# Fitting a minibinder to an IrrE N-terminal-like domain

How can a small helical protein cover a surface where aromatic rings and methionines lie among charged and polar groups? It has to shield the greasy parts from water while leaving the charges solvated or paired. That is the problem posed by this site on an IrrE N-terminal-like domain-containing protein from Bacillota. All structures and outcomes here come from computed predictions of the interface, not from measurements.

Target sequence: MNCNKAAPMSRKQIRRLIRYIKKQAGLENELYFPIIPFVENVLPLMFEDYQFEVVPIEEMGKKHGETFPNSNTIKIREDIYLRAVKGEGRDRMTIAHEVGHFFLHEKDSISLCRLAPGEKLKPFEDPEWQANAFGGELLASSYLIRNLSKNEVMNKCGVTFEAASIQVDHCMDEIF

Starting minibinder, 65 residues: MPGGLTPEEAVEYLEKAVERLAPHAVGGVAKRLLKLLKRTDPKKFPKRFKPYAEFLFELVDIFLN

Predicted complex (target, then binder):
Amino acid sequence: MNCNKAAPMSRKQIRRLIRYIKKQAGLENELYFPIIPFVENVLPLMFEDYQFEVVPIEEMGKKHGETFPNSNTIKIREDIYLRAVKGEGRDRMTIAHEVGHFFLHEKDSISLCRLAPGEKLKPFEDPEWQANAFGGELLASSYLIRNLSKNEVMNKCGVTFEAASIQVDHCMDEIF
Amino acid sequence: MPGGLTPEEAVEYLEKAVERLAPHAVGGVAKRLLKLLKRTDPKKFPKRFKPYAEFLFELVDIFLN
Repeated sequence: MNCNKAAPMSRKQIRRLIRYIKKQAGLENELYFPIIPFVENVLPLMFEDYQFEVVPIEEMGKKHGETFPNSNTIKIREDIYLRAVKGEGRDRMTIAHEVGHFFLHEKDSISLCRLAPGEKLKPFEDPEWQANAFGGELLASSYLIRNLSKNEVMNKCGVTFEAASIQVDHCMDEIF
Repeated sequence: MPGGLTPEEAVEYLEKAVERLAPHAVGGVAKRLLKLLKRTDPKKFPKRFKPYAEFLFELVDIFLN
């Protein structure tokens, strides 16, 4: 089975990277991360050649979002964008996931691999796992949620219950 | 500049550091930051040059230390 393999990246490294990004953006202590202002206003200031595009459904088809490393572009389907503006956690997460691909998955950092039958990529080498872990940490940062329940994370950080659960379950992993 | 480096010395150091970052997940963003750093005149645009350099030094700290 053909797959895309990324260089290994731990949750600890993701947390350190995200906290630094947020500090540079002046957003380190924002419990509700402003993902739309971040992708539209902040990222262009951090990366001169960066572009964010909202794309009609007819053009993107079934893809909700896509990151194009060669043109430094994130594209988000219009309906996803509009729901994220309204605060929908799933759609906010879709955008944060593509930001993960923007930071982590340039062409040279991804290799094609072939897996034996029944073999799976380890999470630390799976680009989709990495983008999900990045997005969860971006929207619901471990250092901000330590005293919050899963429902409080969902509501205060504007994420799905599934994303909140992952973040709460793992937010203390590196303290011990 | 970290360590008292001139902009030219920082670029030389960071060029080598980006080669070491290349096998890591952040290798791509490191290369992008270096490209932006090298095309930014530190005398004309110090407020743009410095953040690129500082970000690269942080990537070195996170992934190479």

Each design is made from the parent sequence, meaning the best one so far, and is compared with it. Mutations are always in the binder.

## Helices 2 and 3

What does K31->H do in helix 2? Predicted binding is essentially unchanged, and the parent sequence stays. The lysine forms a salt bridge with target D108, whereas the shorter, mostly neutral histidine finds no lasting partner. Binder F55 also loses its contact with target M46. The salt bridge appears to contribute little, as is common for charge pairs that compete with water.

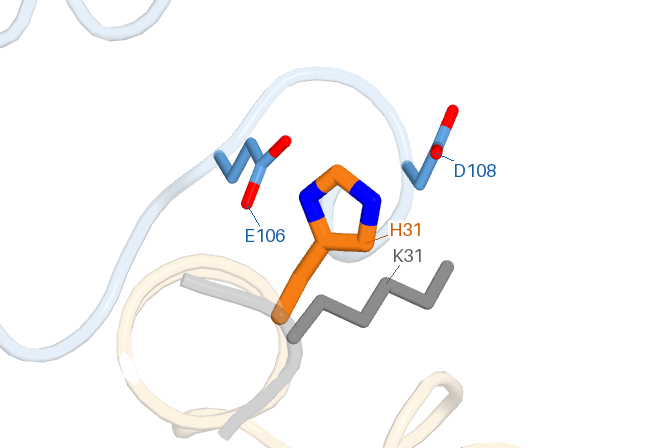
K31->H near target E106 and D108, with the old side chain in gray, the new one in orange and target residues in blue. Dashes in these pictures mark polar contacts in a single prediction; only those that persist from model to model count as bonds in the text.

How does L59->F fare in helix 3? It is disfavored by the calculation. The leucine only grazes target L17, and with phenylalanine the binder cannot be placed reliably. The ring may be too bulky here, but there are no dependable contacts to confirm that.

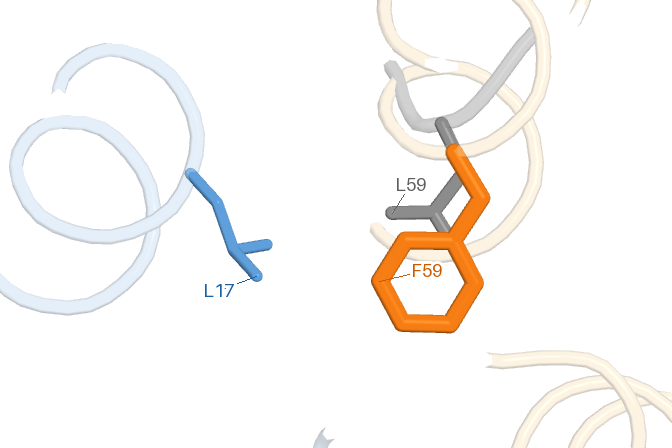
L59->F beside target L17.

What happens when R32->S in helix 2 is combined with F55->L in helix 3? Predicted affinity is lower. In the parent sequence, R32 lies against target F47, N72 and F102 and hydrogen-bonds to that asparagine. Binder F55 meets target Y20, M46 and F103, with a backbone hydrogen bond to the tyrosine. Both replacements are smaller, and the design has no trustworthy bound arrangement. Lost packing is a plausible cause, though neither mutation can be blamed alone.

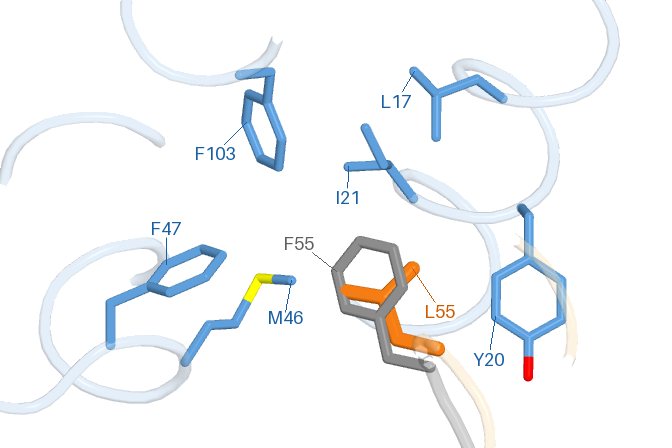
F55->L among target L17, Y20, I21, M46, F47 and F103.

What about F63->R, near the end of helix 3? This mutation is predicted to be damaging. The phenylalanine rests on target M9 and Q13, while the arginine design's placement is uncertain. A charged group is probably a poor substitute for a nonpolar surface beside methionine. The starting design remains the parent sequence.

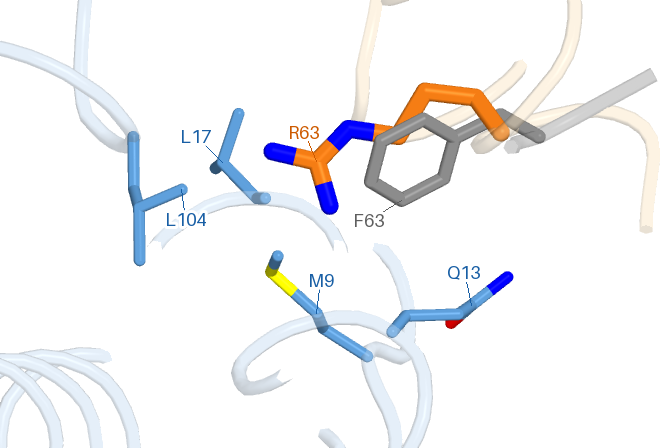
F63->R, laid onto the parent sequence's pose, with target M9, Q13, L17 and L104.

## Around target F47 and Y20

How does the interface respond to V29->F in helix 2? Predicted binding is greatly improved, and this design becomes the parent sequence. Valine touches target F47 and F103, and phenylalanine keeps both while reaching target F102. The larger ring probably fills out this aromatic cluster more completely. Elsewhere, binder A25 and G28 gain backbone hydrogen bonds to target S109, and binder L36 reaches target D49, although binder F55 loses target M46.

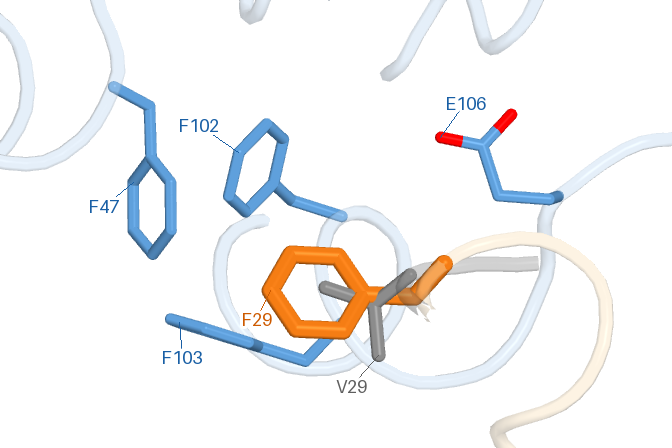
V29->F with target F47, F102, F103 and E106.

What follows from L36->A, farther along the same helix? The design is a poorer predicted binder, so leucine stays. Leucine spans target F47, E48 and D49, but alanine's methyl group keeps no consistent hold on the target. The hydrogen bond from binder G28 to target S109 also disappears. Alanine seems too short to reach this target loop.

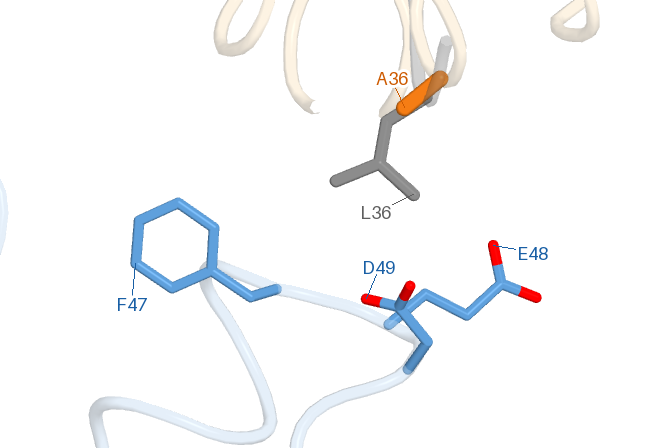
L36->A opposite target F47, E48 and D49.

What is the effect of P51->F in helix 3? It is favored by the calculation and carried forward. Proline only brushes target Q24, whereas phenylalanine settles against target Q24, M46 and F47. The gain probably comes from covering more of the hydrophobic patch that binder F29 also uses. Removing a proline may help the helix as well.

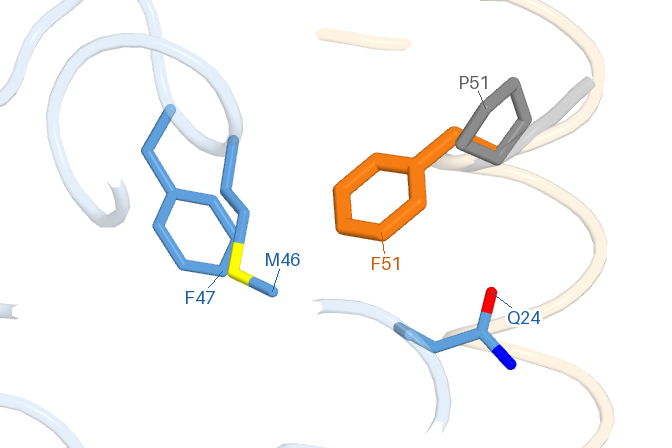
P51->F with target Q24, M46 and F47.

Where does E58->A, also in helix 3, leave the design? The mutation is predicted to be tolerated, but it brings no clear gain and is not kept. Glutamate and alanine both lean on target Y20, which suggests that this contact needs only the part of the side chain nearest the backbone.

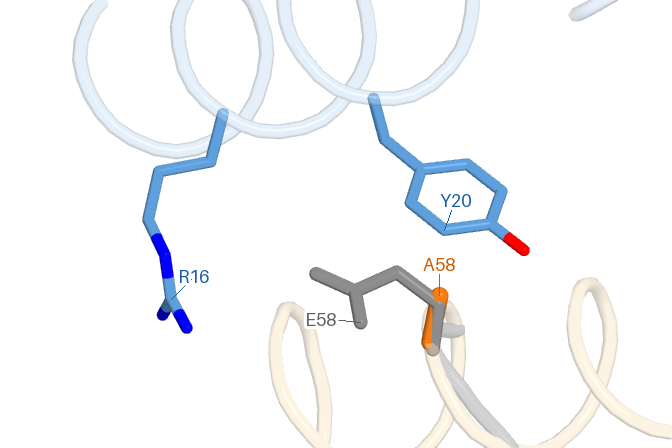
E58->A near target R16 and Y20.

What does K31->H do now that binder F29 and F51 are present? Predicted affinity is again about the same, and lysine is retained. Here the lysine makes only glancing contact with target D108, and histidine has no regular partner. Binder A25 loses its hydrogen bond to target S109 at no evident cost, so that bond also looks dispensable.

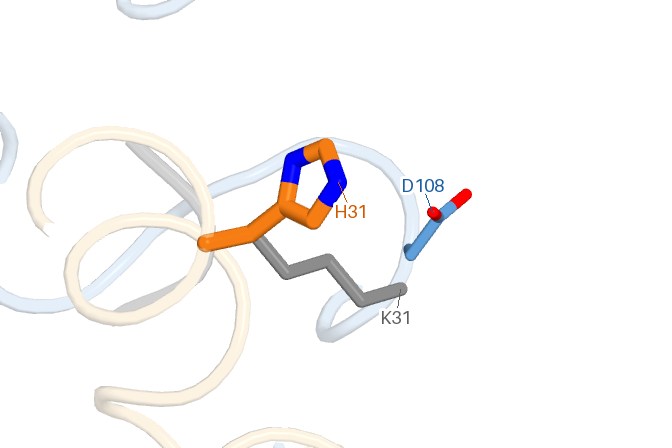
K31->H near target D108.

## The binder's aromatic positions

How does F55->M fare in helix 3? Predicted binding is sharply reduced. In this parent sequence, F55 nestles among target L17, Y20, I21 and F47 and has a backbone hydrogen bond to the tyrosine. Methionine retains only the packing against target Y20, and the bond between binder A25 and target S109 is lost too. Hydrophobicity alone seems insufficient, since the flexible chain does not reproduce the ring's broad coverage.

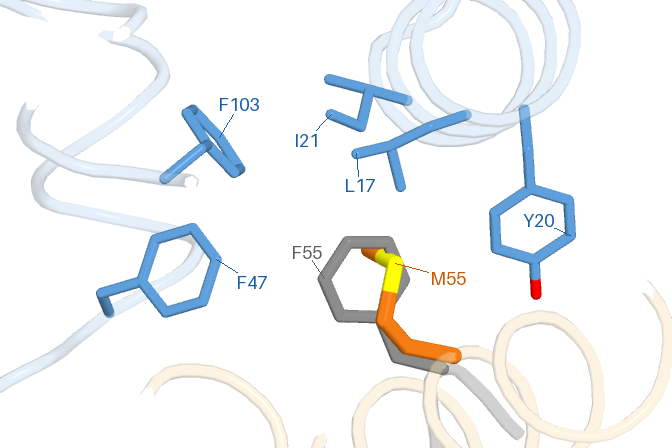
F55->M among target L17, Y20, I21, F47 and F103.

What comes of F51->W, one helical turn away? The calculation disfavors it. Tryptophan still meets target Q24 and M46 but gives up phenylalanine's contact with target F47. The larger indole may be unable to adopt the angle that reaches both sides of this patch.

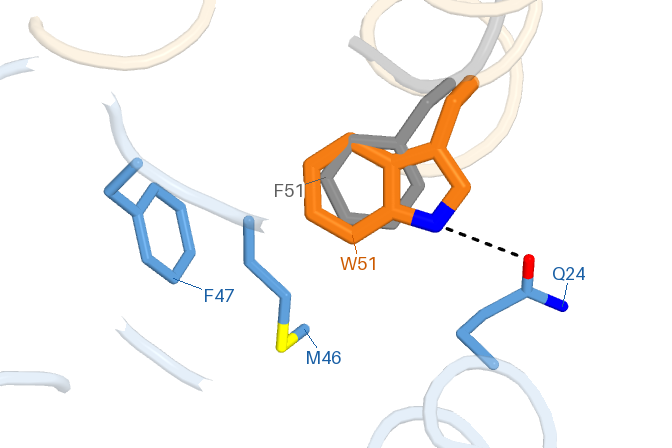
F51->W with target Q24, M46 and F47.

And what of F29->W in helix 2? This design is a far poorer predicted binder. Phenylalanine touches target F47 and F103 in the current parent sequence, and tryptophan touches these plus target F102, so the local contacts do not explain the drop. Nearby, binder R32 loses a salt bridge to target E106, and binder L36 loses contact with target E48. The extra bulk may displace the rest of the helix.

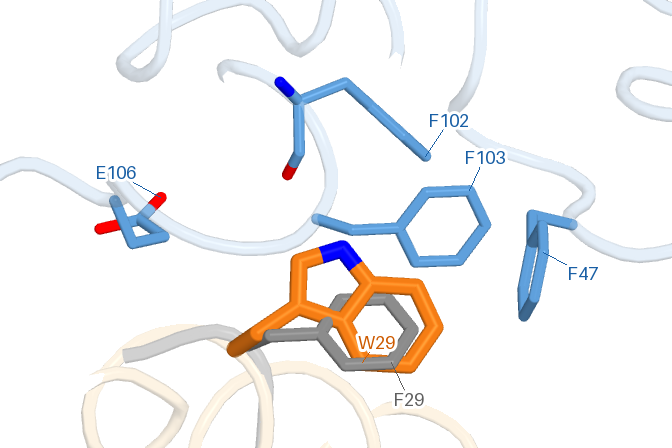
F29->W with target F47, F102, F103 and E106.

How does F55->I compare with the parent sequence? Predicted affinity is much lower, and binder positions 29, 51 and 55 all remain phenylalanine. Isoleucine scarcely reaches target Y20 and loses the ring's contacts with target L17, I21 and F47. Binder A25 also trades its bond to target S109 for contact with target A7. Together with the methionine result, this suggests that position 55 needs a wide, flat side chain. The earlier design containing leucine agrees, though it does not isolate the effect.

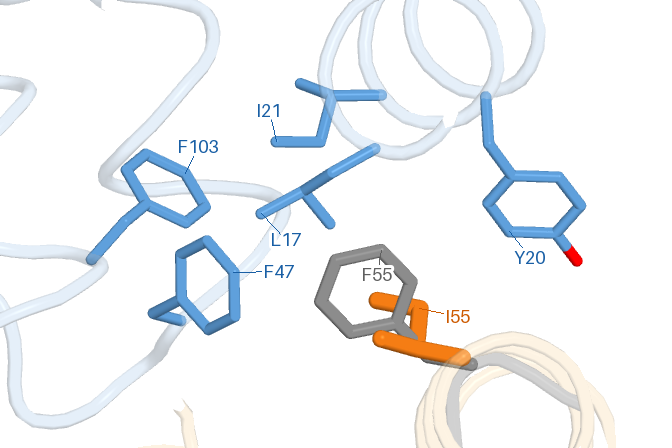
F55->I among target L17, Y20, I21, F47 and F103.

## The edges of the interface

What does R48->K do in helix 3? Predicted binding holds about level, and arginine stays. Either side chain forms a salt bridge with target E48, so the two positive groups appear interchangeable here.

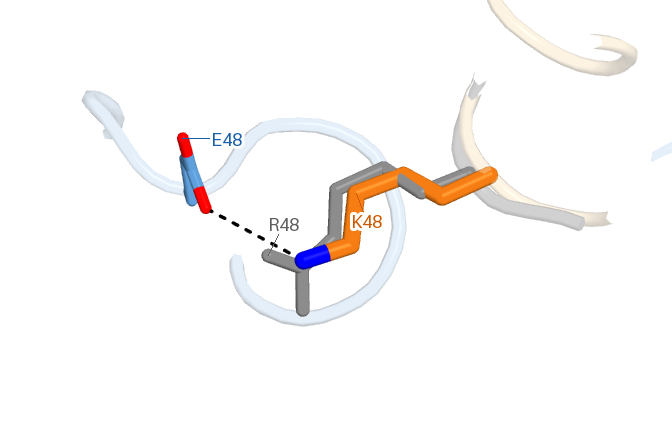
Binder R48->K opposite target E48.

What happens with A25->P, in the loop before helix 2, together with F63->M in helix 3? The pair is predicted to be advantageous, and both enter the parent sequence. Proline keeps alanine's contact with target M9 and adds target A7, while giving up the hydrogen bond to target S109. Methionine, like the phenylalanine it replaces, rests on target M9 and Q13.

Elsewhere, the backbones of binder V26 and target L104 form a hydrogen bond, binder F29 regains target F102, and binder E58 forms a salt bridge with target R16. Proline may stiffen the loop in a useful shape while methionine preserves nonpolar contact, but their contributions cannot be separated.

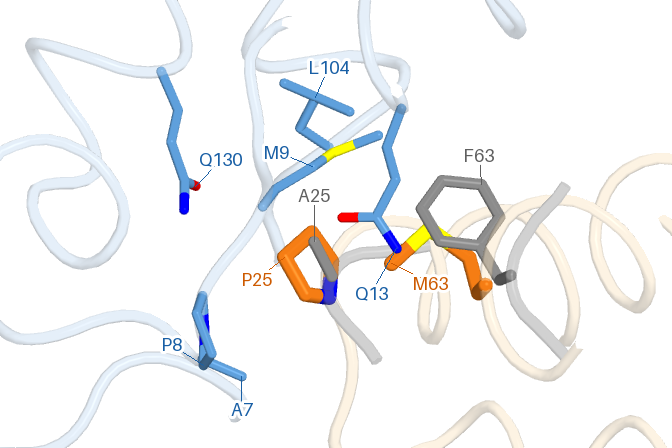
A25->P and F63->M with target A7, P8, M9, Q13, L104 and Q130.

How does L36->D fare in helix 2? It is predicted to be tolerated, with no clear gain, so leucine is kept. Leucine lies against target F47 and D49, whereas aspartate touches target E48. These contacts do not explain why a negative charge is accepted beside an acidic loop. Perhaps reaching the loop, which alanine fails to do, matters more than being hydrophobic, although the two mutations are made in different parent sequences.

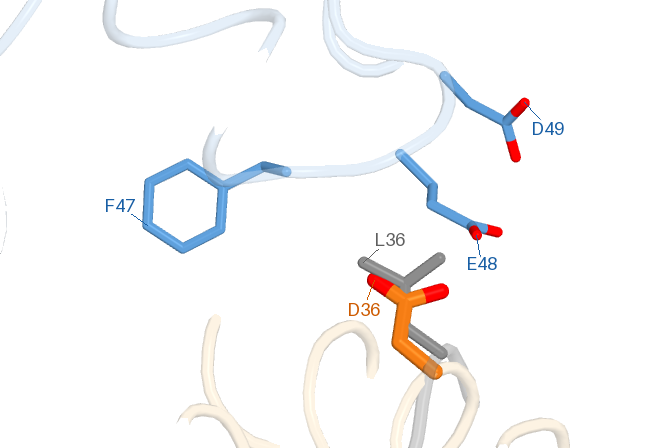
L36->D opposite target F47, E48 and D49.

## The whole interface

The best design carries A25->P, V29->F, P51->F and F63->M. It is a far better predicted binder than the starting design, and its interface is modelled with confidence.

Its sequence: MPGGLTPEEAVEYLEKAVERLAPHPVGGFAKRLLKLLKRTDPKKFPKRFKFYAEFLFELVDIMLN

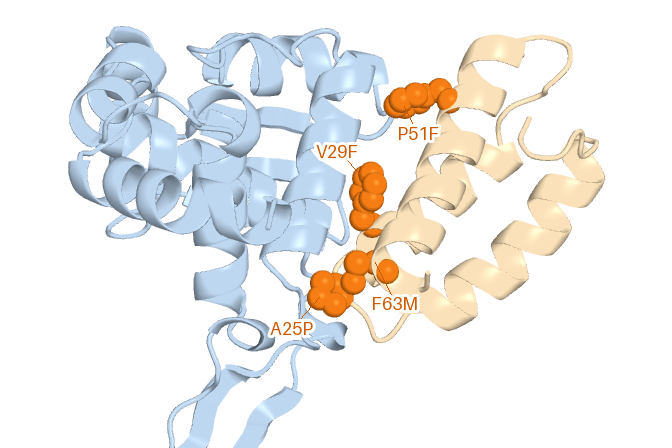
The whole final complex, with the target in pale blue, the binder in pale orange and side chains that differ from the start as orange spheres.

What does this target want from a binder? The predictions favor phenylalanines at binder positions 29, 51 and 55, gathered around target F47. From there, position 29 extends to target F102 and F103, position 51 to target Q24 and M46, and position 55 to target Y20 and I21.

Around that core, they favor binder P25 and M63 as a pair near target M9, and a side chain longer than alanine at position 36. The best model also places binder R32 against target N72 and E106, binder L33 on target F47, and binder D61 and I62 by target R16, though none is tested alone. There is more latitude at binder positions 31, 48 and 58, which accept histidine, lysine and alanine respectively.

The predictions argue against tryptophan at binder position 29 or 51, methionine or isoleucine at 55, phenylalanine at 59 and arginine at 63. In the core, a ring of fitting size appears to matter more than bulk or hydrophobicity alone.